Side-chain changes in a minibinder for a Laribacter PepSY domain-containing protein

The starting design, an 84-residue minibinder, lay with its third strand paired against a strand of the target, a PepSY domain-containing protein from Laribacter. All structures and effects described here were computed by modelling and comparing complexes, and none was measured.

Target sequence: MSPAPYAVALLAFSSTPVLADPPATPCTQAPRSEWMSDEKLLTAVRQQGYKLKRFDMERNCAEVEGWNAQGARVELRLDPTSARVVSCKYK

Starting design: MKSKVKFIIKRDSLGFIEVKVMREDDPDAVNKSIFISKDVSPDEFIEILNEFLKEKGFNVKVSKEDFYYYLNSDEPTELILEEQ

Structure prediction before any mutation:
Amino acid sequence: MSPAPYAVALLAFSSTPVLADPPATPCTQAPRSEWMSDEKLLTAVRQQGYKLKRFDMERNCAEVEGWNAQGARVELRLDPTSARVVSCKYK
Amino acid sequence: MKSKVKFIIKRDSLGFIEVKVMREDDPDAVNKSIFISKDVSPDEFIEILNEFLKEKGFNVKVSKEDFYYYLNSDEPTELILEEQ
């Protein structure tokens, strides 16, 4: 009478949660009426020495993919009221 | 009947191609816009645009053939594709 060598059903799949980047925080709480136009934002980012490949708006941030003045690939998030760089991620 | 997604493609004076994307079947359609440098290759343009569409929740993929004439036009243009 062996108790079956049970397969312990490890039904809690070991779920180390998938580690994800934390949700991005908004770059500003200011309403859209206070935001610079897309054209002015693009111009301001270029004037800071960046070369732009891609630009869009998300979560009250201007989001840019491009290169800094040294040619390093960067991803930027900017405050759309001022074009201030809130974060810079190197690739 | 599948949803239709409208693309409005426009070159700007700053060296970008602006793509506006919206669903036609939503009375409160939310426009999404992306600016892509005119200097990227057509292949990279399509890759960036499809990544953006996925990020924004549009179930449509575009091809280089869909956009070929629009990428080479000076006039704003419209394209309509069915969502998959």
């Amino acid at each position: 009478m062996s108790p079956a060598p049970y397969a312990v059903a490890l039904l809690a799949f070991s779920s180390t949660p998938v580690l994800a980047d934390p949700p991005a925080t908004p770059c500003t709480q200011a309403p859209r009426s206070e935001w610079m136009s897309d054209e002015k934002l693009l111009t301001a980012v270029r004037q800071q020495g960046y070369k732009l490949k891609r630009f869009d708006m998300e979560r009250n941030c201007a989001e840019v993919e491009g290169w800094n003045a040294q040619g390093a690939r960067v991803e930027l998030r900017l405050d759309p009221t001022s074009a201030r760089v809130v974060s810079c991620k190197y690739k | 009947m599948k949803s239709k997604v409208k693309f409005i493609i426009k070159r700007d004076s700053l060296g970008f191609i602006e793509v506006k994307v919206m669903r036609e079947d939503d009375p409160d359609a939310v426009n999404k816009s992306i600016f892509i440098s005119k200097d990227v290759s057509p292949d990279e343009f399509i890759e960036i645009l499809n990544e953006f569409l996925k990020e924004k929740g549009f179930n449509v993929k575009v091809s280089k053939e869909d956009f070929y004439y629009y990428l080479n036009s000076d006039e704003p243009t419209e394209l309509i594709l069915e969502e998959q």

Binder Phe35 and Ser37 made backbone hydrogen bonds to target Phe55 and Lys53, respectively. On one side of this pairing, binder Leu14, Phe16 and Phe35 gathered around Leu42 of a target helix. On the other, the binder's first helix covered the target's charged Lys53, Arg54, Asp56 and Glu58. Changes below always refer to the binder, and each variant was made from and compared with the current lead, initially the starting design.

V40D/F52E/K56M gave a large predicted loss. The binder could no longer be placed with confidence, so its new contacts are unknown. Val40 had rested against target Lys53, Phe52 had covered target Asp56, and Lys56 had formed salt bridges with target Asp56 and Glu58. Removing a positive charge and adding a negative one beside these acids plausibly caused repulsion.

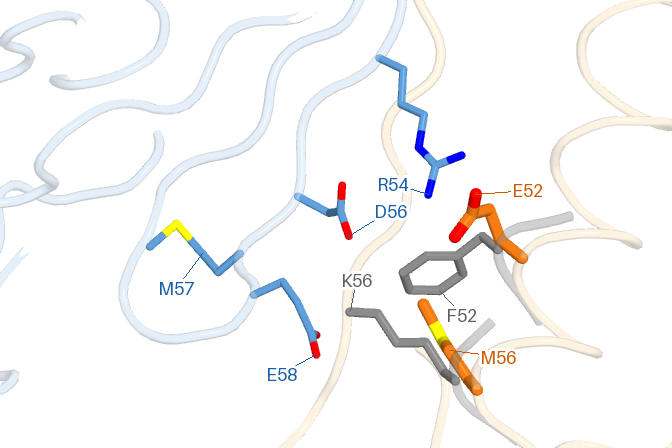
F52E and K56M laid onto the earlier pose near target Arg54, Asp56, Met57 and Glu58, with old side chains gray, new ones orange and target residues blue. In every panel, a dashed line is a polar contact in that particular model; the text counts only contacts that most of the models share.

I48A/F67I/D74K ranked far lower. Ile48, in the first helix, had packed against target Lys53 and Arg54, which alanine scarcely reached. Binder Ile34 and Phe35 also lost some packing. A cavity at position 48 is a likely explanation, although the other changes, both away from the target, may have disturbed the fold.

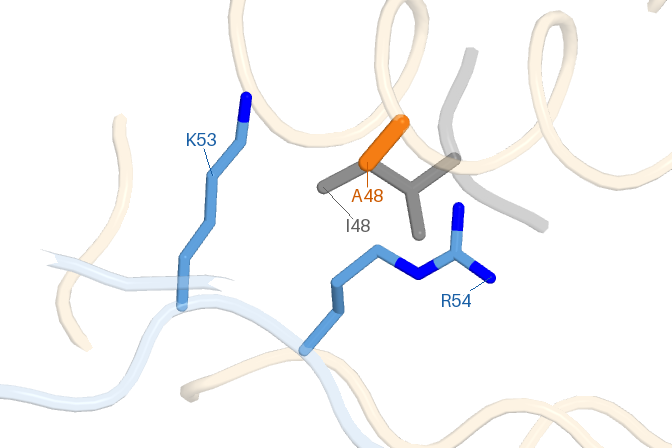
I48A beside target Lys53 and Arg54.

S33T/F35Y produced a predicted gain and became the current lead. Tyr35 kept the backbone pairing and the packing against target Asp38, Leu42 and Phe55, while adding a hydrogen bond to Asp38. Thr33, on the same strand, only grazed the target, as serine had. Tyrosine suits a site where a nonpolar patch borders a carboxylate and probably contributed, but the changes were not tested separately.

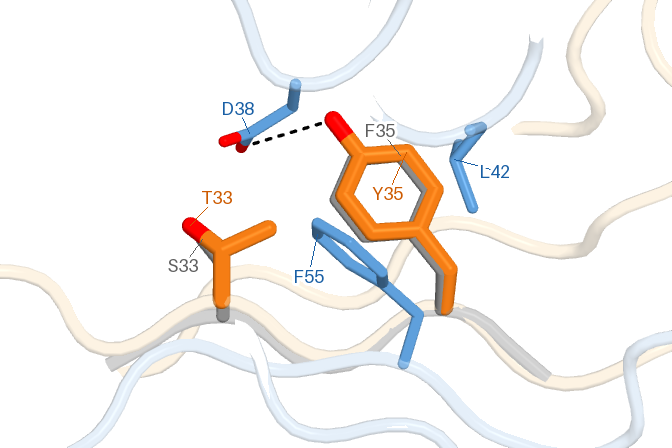
F35Y and S33T with target Asp38, Leu42 and Phe55.

With F16Q/T33W, computed binding went down sharply. Phe16, on the second strand, had packed against target Leu42, Arg46 and Leu52, whereas glutamine only brushed Arg46. Binder Leu14 also lost its hold on target Glu39 and Arg46. Trp33 gained packing on target Asp38, Phe55, Asp56 and Met57, but either this could not replace the lost ring or its bulk displaced the binder.

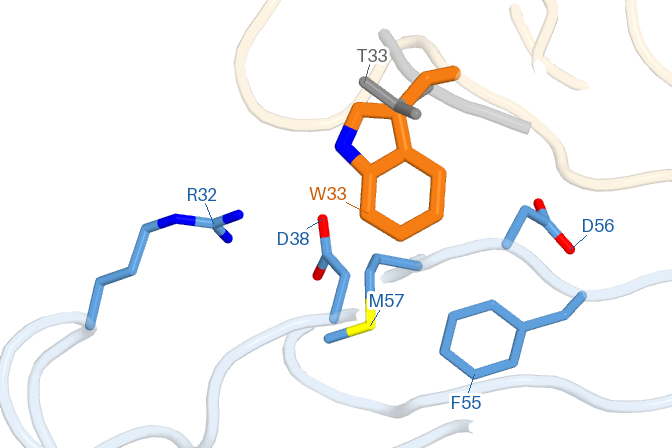
T33W with target Arg32, Asp38, Phe55, Asp56 and Met57.

S37D/Y70A/E82Q was superior by the score and took over as the current lead, retaining Thr33 and Tyr35. Like serine, Asp37 paired with the backbone of target Lys53 and packed against that residue. Positions 70 and 82 made no lasting contact. An acid near lysine may be electrostatically favorable, but no new salt bridge appeared, and the contacts did not explain the gain.

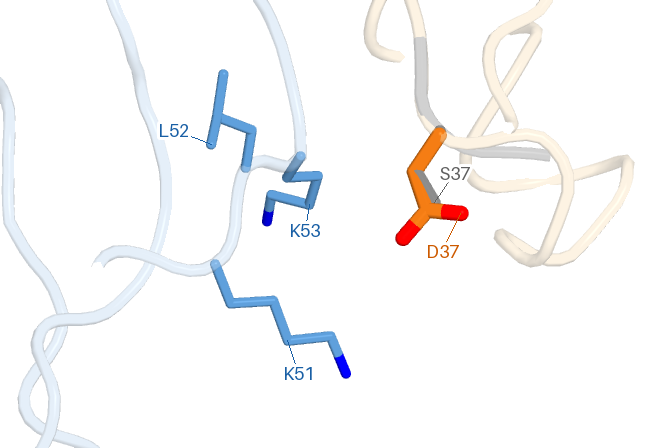
S37D near target Lys51, Leu52 and Lys53.

F16Y/F52M/E55V was predicted to be strongly deleterious. Tyr16 kept the contacts of phenylalanine, but Met52 packed on target Arg54 instead of Asp56, and Val55 gave up the salt bridge from Glu55 to target Arg54. The altered helix contacts seem the likelier cause, though a cost from the hydroxyl at position 16 cannot be excluded.

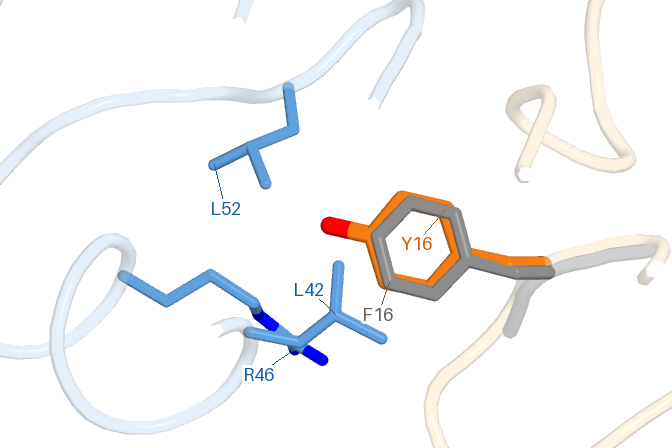
F16Y with target Leu42, Arg46 and Leu52.

I17V/K32R ranked about level with the current lead and was not kept. Position 17 stayed clear of the target. Arg32, on the third strand, formed a salt bridge with target Glu58 that lysine had not made. Exposed ion pairs often contribute little because water already solvates both partners well.

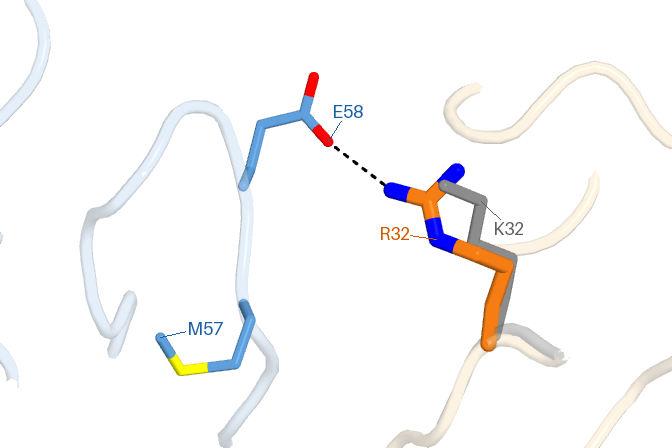
K32R near target Met57 and Glu58.

K10Q/R23H was predicted to be neutral. These positions, on the first and second strands, had no persistent target contact before or after, so reducing their positive charge presumably cost the interface little.

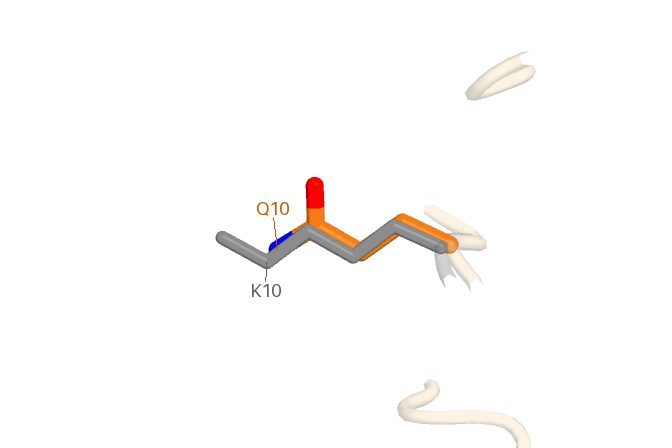
K10Q, with no target residue close enough to draw.

D37Q/F52N brought a large predicted loss. No reliable placement was obtained. The variant removed both the acid beside target Lys53 and the ring over target Asp56. As with the earlier glutamate, a polar residue at position 52 accompanied an uncertain pose, suggesting that the ring helped to seat the helix.

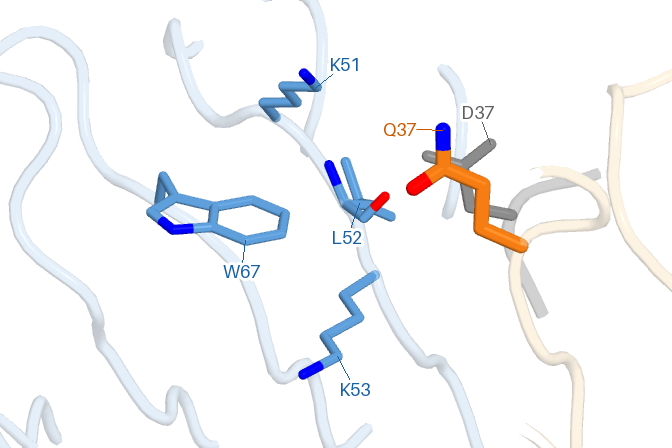
D37Q near target Lys51, Leu52, Lys53 and Trp67.

V21A/D28N/K32R left computed binding essentially unchanged. Strand position 21 and loop position 28 remained outside the interface. Arg32 again reached target Glu58, again without evident benefit.

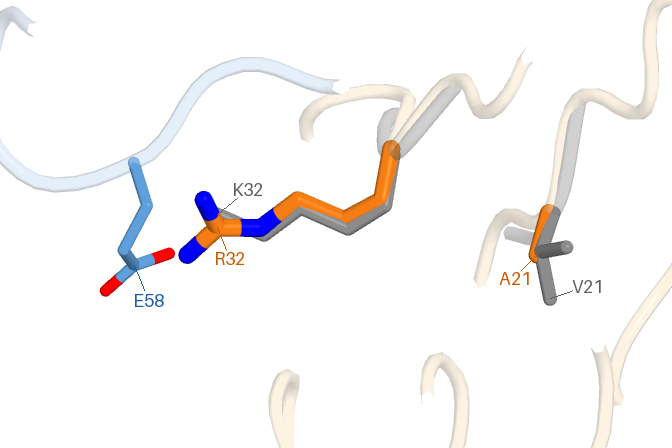
K32R and V21A, with target Glu58.

K32R/L81F also ranked alongside the current lead. Position 81, on the fourth strand, did not engage the target with either side chain, and this time neither did Arg32. Its salt bridge thus appeared to be dispensable.

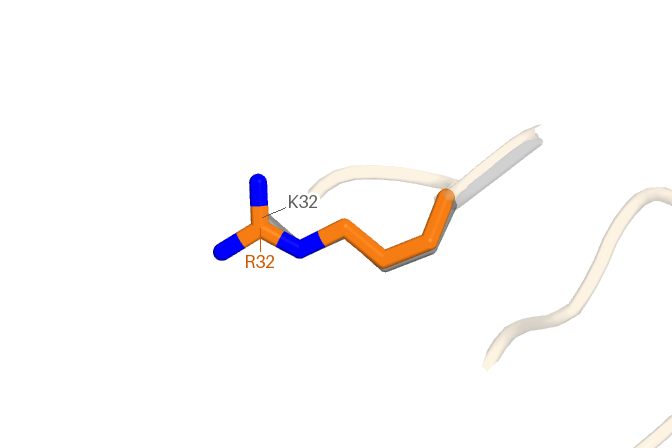
K32R, with no target residue within drawing range.

Y35R/F52Y/K56H was far inferior by the score. Arg35 kept the backbone pairing and made a salt bridge with target Asp38, but lost the packing on target Leu42. Tyr52 still covered target Asp56. His56, largely uncharged at neutral pH, offered a hydrogen bond to target Glu58 in place of lysine's salt bridges. Binder Ile48 and Glu55 also let go of target Arg54. The new ion pair apparently could not offset these losses.

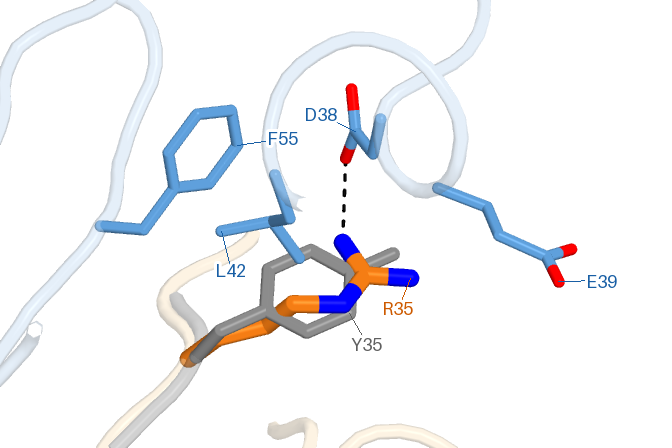
Y35R with target Asp38, Glu39, Leu42 and Phe55.

M1N/I8T yielded neither a predicted gain nor a loss. Both changes replaced nonpolar side chains with polar ones, at the N terminus and in the first strand, where neither old nor new residues engaged the target.

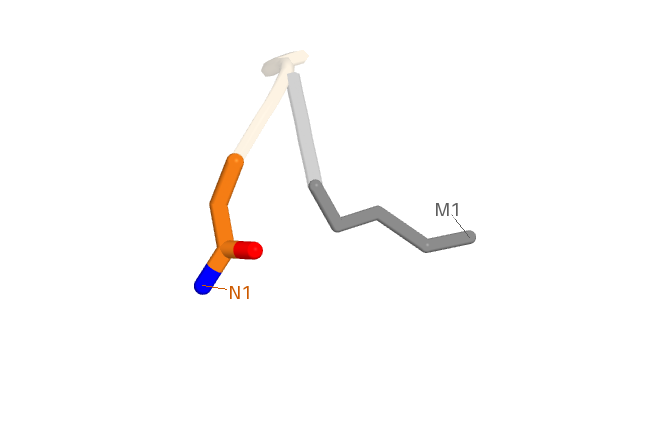
M1N, with no target residue near enough to show.

For F7L/K20V/V60L, the predicted effect was neutral. The two strand positions and loop position 60 lay outside the interface throughout, and the modelled fold seemed to accommodate the new side chains.

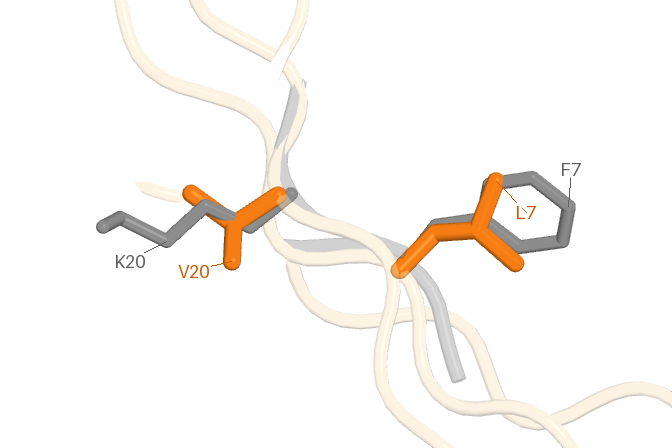
F7L and K20V, with no target residue close enough to draw.

M1N/R23H/K32R ranked much the same as the current lead. None of these residues held a lasting contact with the target, and the result agreed with the earlier variants that contained them.

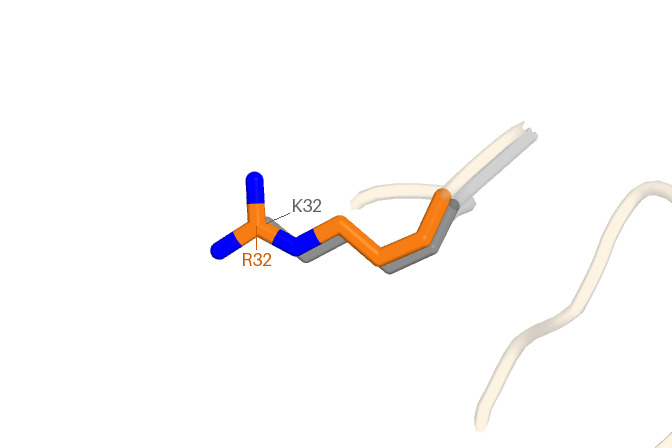
K32R, with no target residue near enough to show.

L14I/Y35L/D37S sent computed binding steeply down. Ile14 preserved the loop's packing on target Glu39 and Leu42 and its backbone hydrogen bond to target Arg46. Ser37, the original residue, still paired with target Lys53. Leu35 held on to target Phe55 but lost Asp38 and Leu42, and binder Lys56 lost its hydrogen bond to the backbone of target Met57. Leucine was probably too short to replace tyrosine, though the other changes may have shared the cost.

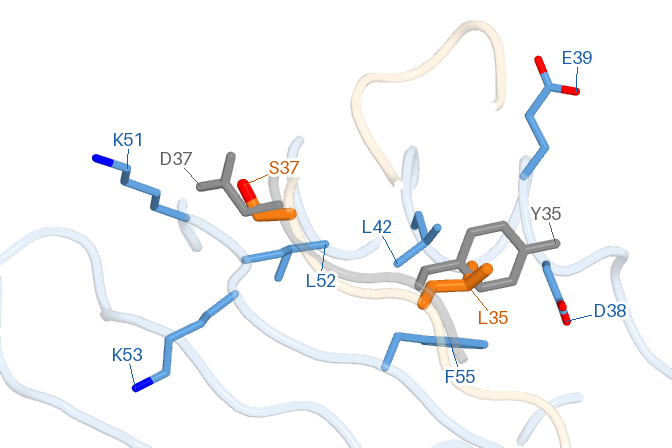
Y35L and D37S with target Asp38, Glu39, Leu42, Lys51, Leu52, Lys53 and Phe55.

I48A/K56R ranked lower. Ala48 no longer packed on target Lys53 and Arg54, and binder Val40 also lost Lys53. Arg56 kept the salt bridges to target Asp56 and Glu58 and added one to Glu63, but it approached the like-charged target Arg54 and lost the hydrogen bond to target Met57. Both variants containing Ala48 fared poorly, which suggests that this position needed nonpolar bulk.

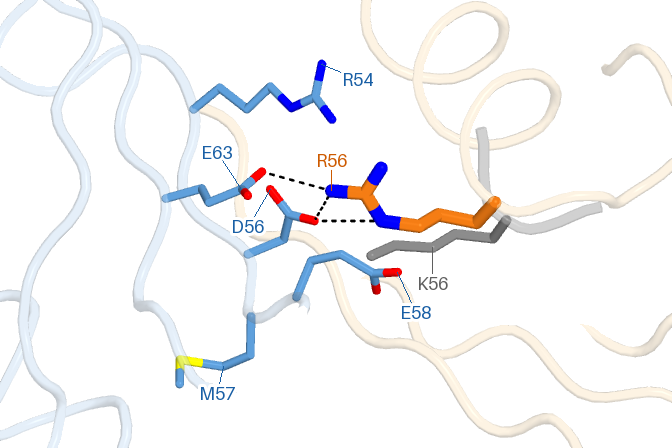
K56R with target Arg54, Asp56, Met57, Glu58 and Glu63.

The best design overall was therefore S33T/F35Y/S37D/Y70A/E82Q, which ranked higher than the start and had a confidently predicted interface.

Final design: MKSKVKFIIKRDSLGFIEVKVMREDDPDAVNKTIYIDKDVSPDEFIEILNEFLKEKGFNVKVSKEDFYYALNSDEPTELILQEQ

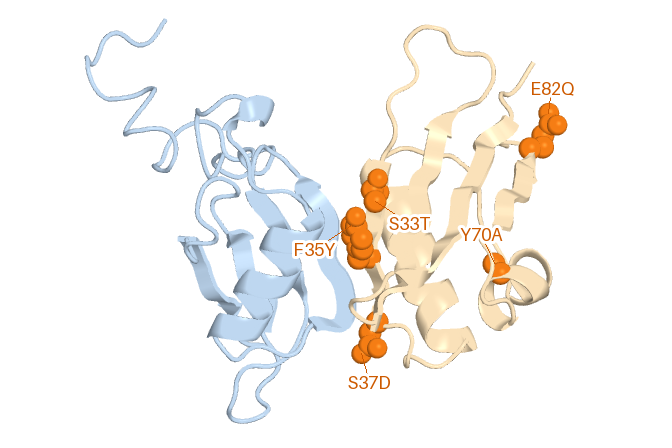
The whole final complex, with the target pale blue, the binder pale orange and side chains that differ from the start as orange spheres.

For this target, the predictions favored a binder strand paired with target Lys53 and Phe55, with well-packed side chains on either side. Binder position 35 was best served by an aromatic ring, with tyrosine both covering target Leu42 and hydrogen bonding to target Asp38. Leu14 and Phe16 completed that nonpolar cluster, and aspartate was present at position 37 in the best design. Over the target's charged strand, the favored arrangement combined packing from binder Ile34, Val40, Ile48 and Phe52 with complementary charges: Glu44 facing target Lys53, Glu51 and Glu55 facing target Arg54, and Lys56 facing target Asp56 and Glu58.

Because changes came in groups, these assignments remain inferences. The predictions argued against shrinking position 48, giving up the ring at 16 or 35, replacing Phe52 or removing the positive charge at 56. Extra salt bridges gave no evident predicted advantage and did not rescue variants that had lost packing.